Editing an antibody against a bacterial DUF2914 protein

A tryptophan sits on a strand of the target, a bacterial DUF2914 domain-containing protein, with a phenylalanine, a lysine and an arginine close by. That strand and a loop rich in acidic residues make up most of the site facing our antibody Fv.

The target sequence: MIILTGEQMFTIIGSMAIEIDEPIKVGAVFSRGEVRPVWFSWKGRQVKIKETAFTWKSREGRAVILHFSVTDGQGLYEVCYNKESLGWRITKSEEQ

The starting antibody: VH: DVQLVEPGAELVQPGASVKMSCKASGYNITDHRINWEKQRPGKGLEWIGNINPYIDVINYDDKFKSKATLTIDTSSNTAYMQLSSLTSEDSAVYYCTRRDSPVLAYWGQGTSVTVSS VL: DIVMTQSQKFMSTSVGDRVSITCKASQNIDASLAWYQQKPGQSPKALIYLARLRATGVPDRFTGSGSGTDFTLTISNVQSEDLADYFCLQTFDKPYTFGGGTKLEIK

Every structure and outcome here is computed, so a design's rank reflects a prediction rather than a measurement at the bench. Antibody residues are marked HC or LC for the heavy or light chain and are numbered sequentially along each chain; unmarked residues belong to the target. Each design is made from the best one so far, the parent, and compared with it.

What happens with phenylalanine in place of HC Tyr54? This CDR-H2 tyrosine rests against Ile20 in the target's acidic loop and hydrogen bonds to Glu22. Predicted binding is far weaker, and the antibody can no longer be placed reliably on the target. Phenylalanine keeps the ring and lacks only the hydroxyl, which suggests that the bond to Glu22 matters.

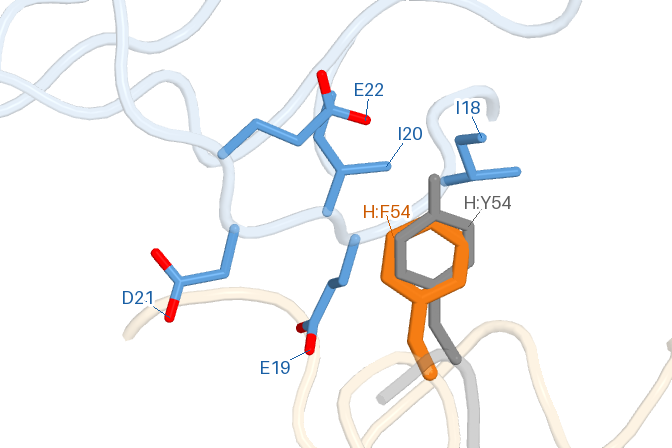
Phenylalanine in place of HC Tyr54 beside target Ile18 through Glu22, with the old side chain gray, the new one orange and the target's residues blue. Dashes in these pictures mark polar contacts in a single prediction; the text counts only contacts that most of the models share.

How does leucine do in place of LC Asp30, a CDR-L1 residue that lies against Lys57? The design ranks far lower, with no dependable structure to inspect. Leucine could in principle lean on the lysine's carbon chain, but it offers nothing to the positive charge at the tip, and that may be what is missed.

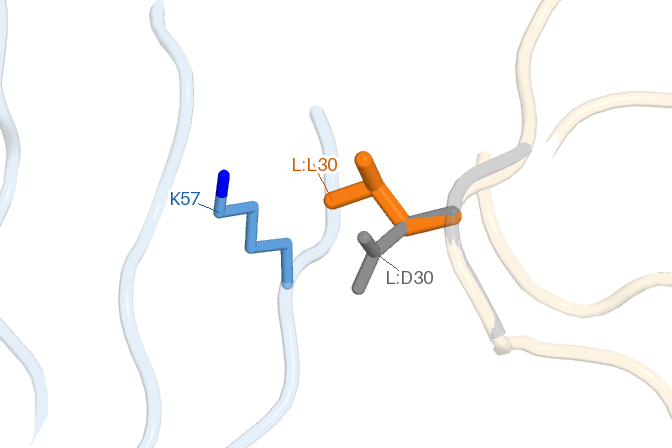
Leucine in place of LC Asp30, laid onto the parent's pose beside target Lys57.

What about glutamate in place of LC Thr56, which only grazes Thr11 from CDR-L2? Predicted binding weakens sharply and the pose becomes uncertain. Glutamate adds length and charge, but so faint a contact does not explain so large a loss.

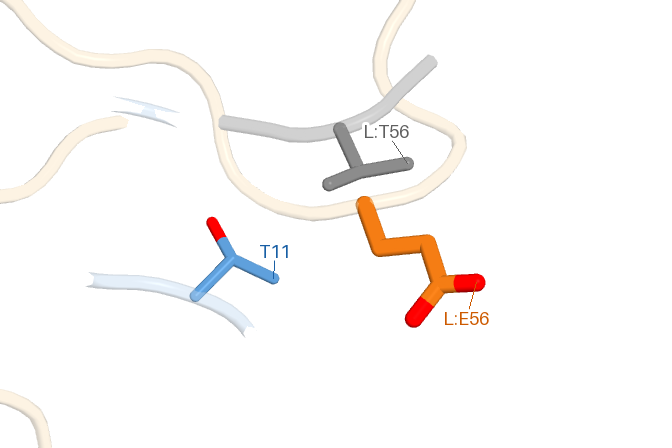
Glutamate in place of LC Thr56, near target Thr11.

What does alanine do in place of LC Phe92? This CDR-L3 residue lies along Lys57, Ser58 and Arg59, and its backbone hydrogen bonds to that of Arg59. The design falls far below the parent, and its contacts are too uncertain to read. Alanine is equally capable of a backbone bond, so the likely loss is the ring's broad cover of the strand.

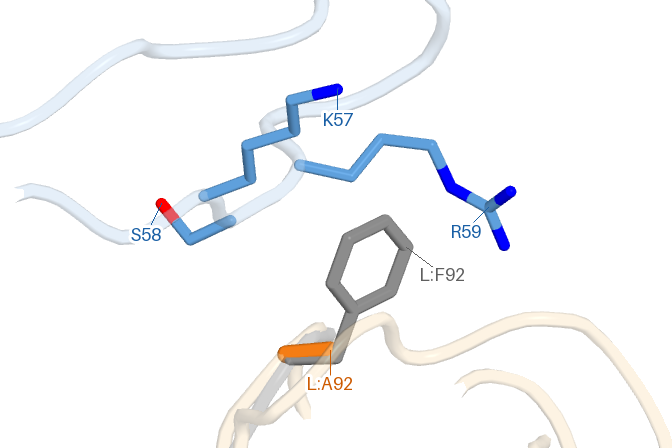
Alanine in place of LC Phe92, overlaid on the parent's pose with target Lys57, Ser58 and Arg59.

How does tyrosine fare in place of HC Ser101? This small CDR-H3 residue brushes Phe10, Trp56, Glu78 and Lys92. The design ranks much lower, and no trustworthy arrangement of the complex emerges. With several target side chains already within reach of the serine, there may be no room for an aromatic ring.

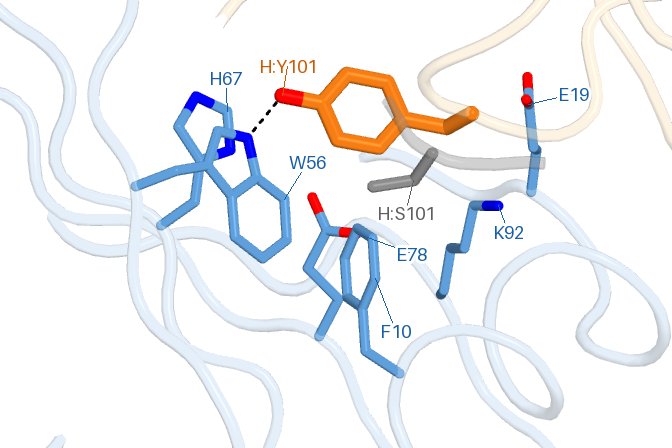
Tyrosine in place of HC Ser101, among target Phe10, Glu19, Trp56, His67, Glu78 and Lys92.

And serine in place of LC Asp93? This CDR-L3 aspartate presses against Arg59 and forms a salt bridge with it. Predicted binding is much weaker, with no settled pose. Serine is polar but shorter and neutral, probably a poor substitute for a carboxylate facing arginine.

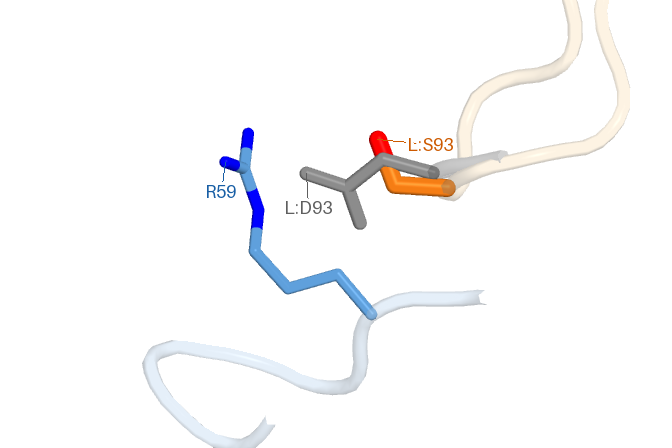
Serine in place of LC Asp93, laid onto the parent's pose next to target Arg59.

What comes of asparagine in place of LC Asp30, the residue resting on Lys57? This design ranks far lower, and its placement is unreliable. Asparagine has nearly the shape of aspartate without the charge. Since leucine is also neutral and fares similarly, the simplest inference is that Lys57 favors a negative partner here.

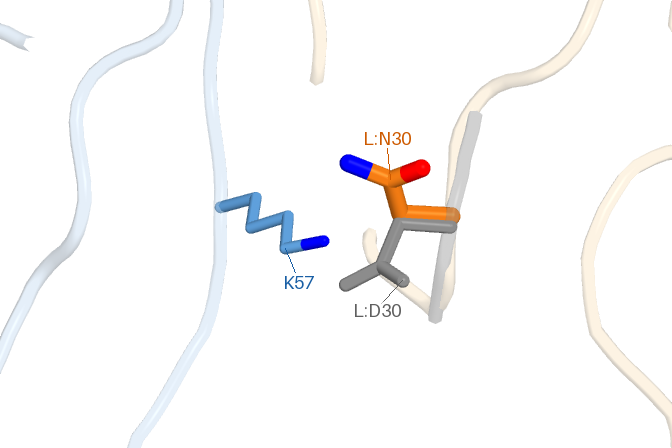
Asparagine in place of LC Asp30, overlaid on the parent's pose beside target Lys57.

What if aspartate in place of HC Tyr54 comes with asparagine in place of LC Leu50? The tyrosine meets Ile20 and Glu22, while the CDR-L2 leucine sits on the rings of Phe54 and Trp56. Predicted binding drops steeply, leaving no clear picture of the interface. Aspartate could be repelled by the acidic loop, and asparagine is a polar replacement on a greasy surface. Either edit, or both, could be responsible.

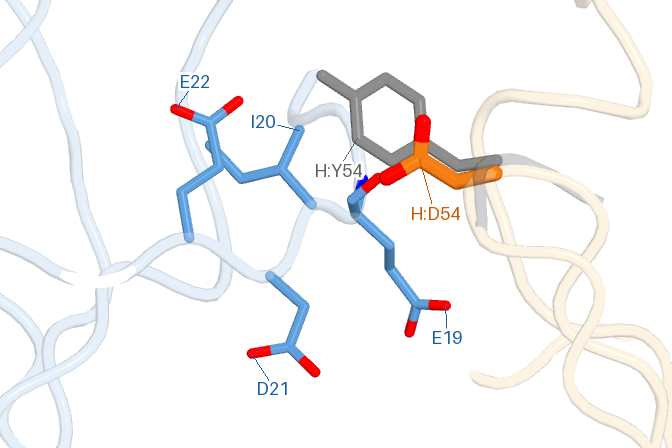
Aspartate in place of HC Tyr54, laid onto the parent's pose with target Glu19 through Glu22.

How about arginine in place of LC Ser32 together with lysine in place of LC Leu53? The CDR-L1 serine hydrogen bonds to the backbone of Lys57, and the CDR-L2 leucine leans on Phe54. The pair ranks far below the parent, and the modelled complex is too doubtful to interpret. Both edits bring long, positive side chains toward a strand that already carries Lys57 and Arg59, so crowding and repulsion are plausible, though the two effects cannot be separated.

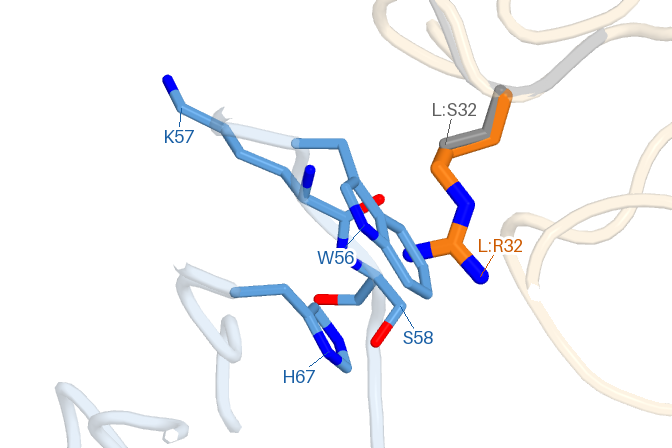
Arginine in place of LC Ser32, overlaid on the parent's pose near target Trp56, Lys57, Ser58 and His67.

What follows from glycine in place of HC Arg33? This CDR-H1 arginine holds Glu19 through both a backbone hydrogen bond and a salt bridge. Predicted binding is weaker, though by less than in the earlier designs. Glycine retains the backbone bond and loses the salt bridge. The missing charge pair probably accounts for the drop, perhaps along with a more flexible loop.

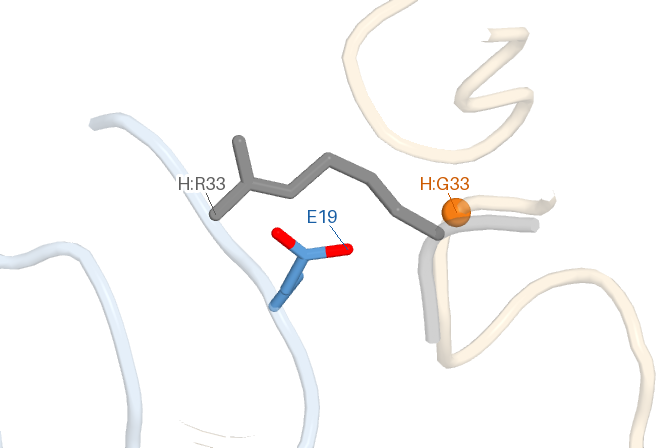
Glycine in place of HC Arg33, opposite target Glu19.

What happens with leucine in place of HC Pro102 and arginine in place of LC Tyr49? The proline in CDR-H3 and the tyrosine in the framework both lie against Phe10. The design ranks far lower and has no reliable pose. Losing proline may loosen CDR-H3, while arginine puts a charge beside a hydrophobic ring, but neither edit is tested alone.

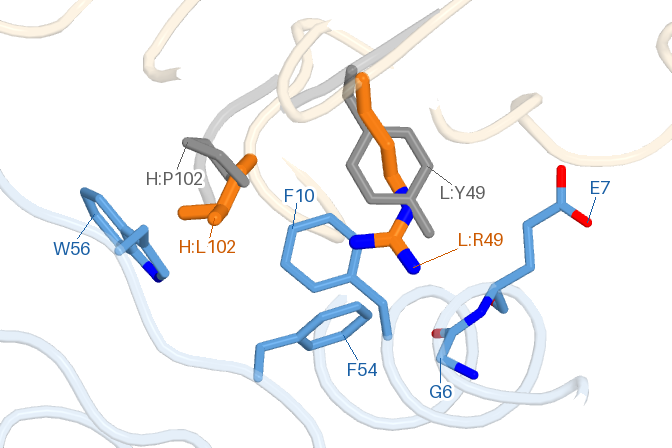
Arginine in place of LC Tyr49 and leucine in place of HC Pro102, laid onto the parent's pose with target Gly6, Glu7, Phe10, Phe54 and Trp56.

How does asparagine do in place of HC Ile55, a CDR-H2 residue that rests against Asp21? Predicted binding is stronger, and this design becomes the parent. The asparagine forms a hydrogen bond with Asp21. An amide likely suits that carboxylate better than a hydrocarbon of similar size, which can cover it but has no hydrogen bond to offer.

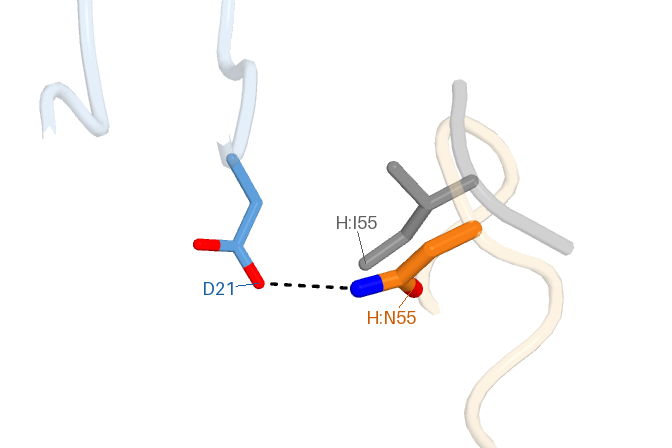
Asparagine in place of HC Ile55, next to target Asp21.

What about isoleucine in place of HC Asn55, combined with serine in place of LC Lys94? The asparagine bonds to Asp21, and the CDR-L3 lysine forms a salt bridge with Glu60. The design ranks far lower, with contacts that cannot be read confidently, so HC Asn55 stays. The first edit undoes the previous gain, and losing the salt bridge may add to the cost.

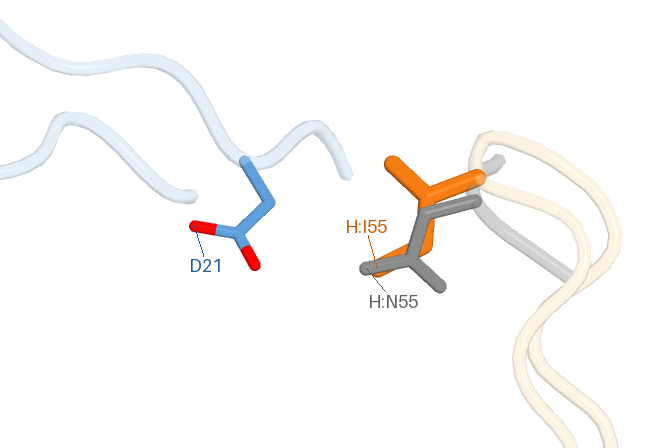
Isoleucine in place of HC Asn55, beside target Asp21.

What do threonine in place of LC Ser32 and leucine in place of LC Ala55 do together? The serine bonds to the backbone of Lys57, while the CDR-L2 alanine has no consistent contact with the target. The design ranks higher, and both edits pass into the new parent. Threonine keeps the hydrogen bond and, with its extra methyl group, also meets Trp56. The leucine just reaches Ile13.

Other contacts rearrange as well. HC Asp100 and HC Val103 settle against Ile13, and HC Asp100 bonds to the backbone of Gly14. Meanwhile LC Tyr49 loses a hydrogen bond to Thr11, and LC Leu53 leaves Glu7 and Phe54. A closer fit around Trp56 and Ile13 may outweigh those losses, though the credit belongs to the pair of edits.

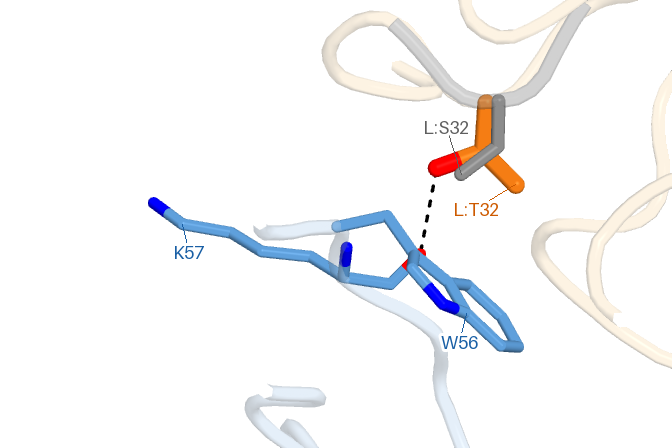
Threonine in place of LC Ser32, with target Trp56 and Lys57.

How does glutamine in place of LC Tyr49 fare alongside aspartate in place of LC Phe92? In this parent the tyrosine lies on Ile13 and Phe54, and the phenylalanine covers Lys57 through Arg59. Predicted binding is far weaker, and the antibody shifts on the target. Aspartate keeps the backbone bond and contact with Arg59 and even adds a salt bridge, but it gives up Lys57 and Ser58. The glutamine, HC Pro102 and LC Leu50 now meet Phe10, while CDR-H3 loses its hold on Ile13 and its hydrogen bond to Gly14. The new charge pair apparently cannot make up for removing both rings.

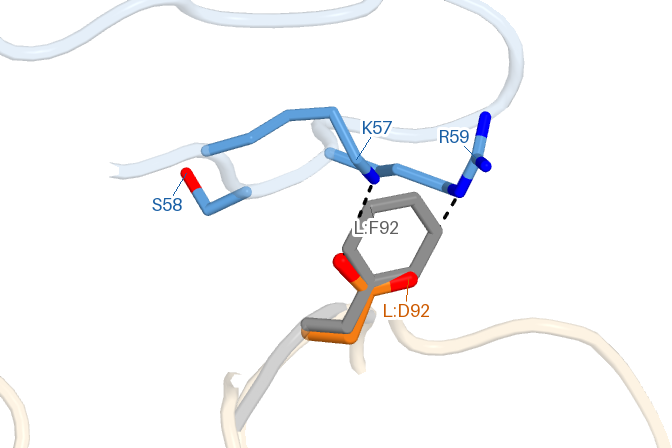
Aspartate in place of LC Phe92, along target Lys57, Ser58 and Arg59.

What comes of asparagine in place of HC Asp31 with arginine in place of LC Lys94? The CDR-H1 aspartate rests on Ile18 and pairs its backbone with that of Glu19, and the lysine has no persistent contact in this parent. Predicted binding is about unchanged, and the parent is kept. Asparagine makes the same contacts as aspartate, neither of which should need a charge, and arginine only skims Glu60.

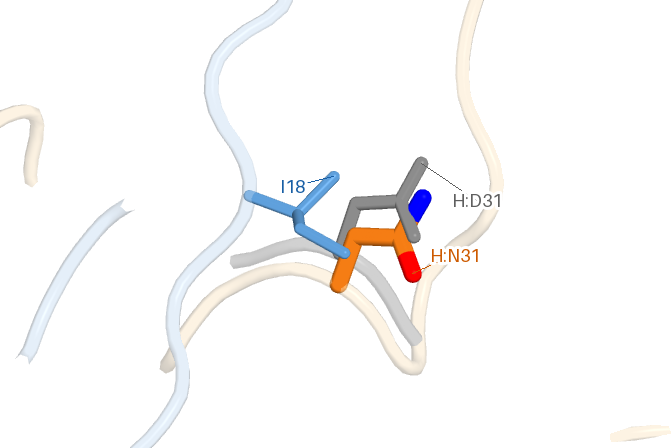
Asparagine in place of HC Asp31, against target Ile18.

The best design overall carries asparagine in place of HC Ile55, threonine in place of LC Ser32 and leucine in place of LC Ala55. It ranks far higher than the starting antibody, and its interface is predicted with confidence.

Its sequence: VH: DVQLVEPGAELVQPGASVKMSCKASGYNITDHRINWEKQRPGKGLEWIGNINPYNDVINYDDKFKSKATLTIDTSSNTAYMQLSSLTSEDSAVYYCTRRDSPVLAYWGQGTSVTVSS VL: DIVMTQSQKFMSTSVGDRVSITCKASQNIDATLAWYQQKPGQSPKALIYLARLRLTGVPDRFTGSGSGTDFTLTISNVQSEDLADYFCLQTFDKPYTFGGGTKLEIK

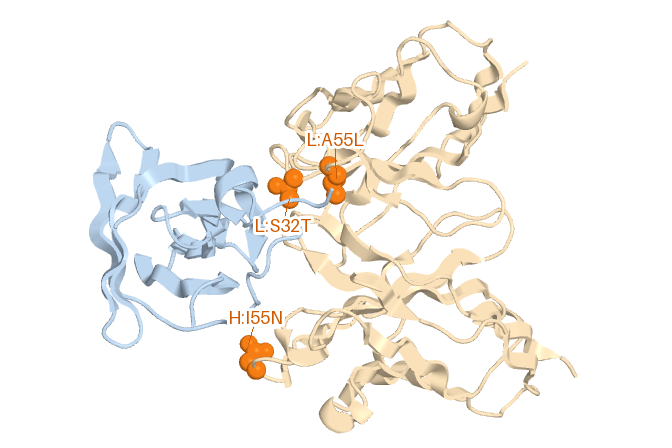
The whole final complex, with the target pale blue, the antibody pale orange and the side chains that differ from the start as orange spheres.

Along the target's acidic loop, the predictions favor positive charge and hydrogen bond donors: HC Arg33 for Glu19, HC Asn55 for Asp21 and the hydroxyl of HC Tyr54 for Glu22. HC position 31 appears to accept aspartate or asparagine. Along the basic stretch of the strand they favor acids, with LC Asp30 and LC Asp93 forming salt bridges to Lys57 and Arg59, and the ring of LC Phe92 covering the same stretch.

Around Phe54, Trp56 and Ile13, the predictions favor a close, largely hydrophobic fit from LC Tyr49, LC Leu50, HC Pro102 and HC Val103, with a small residue at HC position 101 and with LC Thr32 and LC Leu55 taken as a pair. They argue against neutralizing LC Asp30 or LC Asp93, trimming HC Tyr54 or LC Phe92, putting a bulky ring in place of HC Ser101 or putting glutamate in place of LC Thr56. Less certainly, since those edits come in pairs, they also disfavor swapping the residues that cover the target's aromatic patch for charged or amide side chains.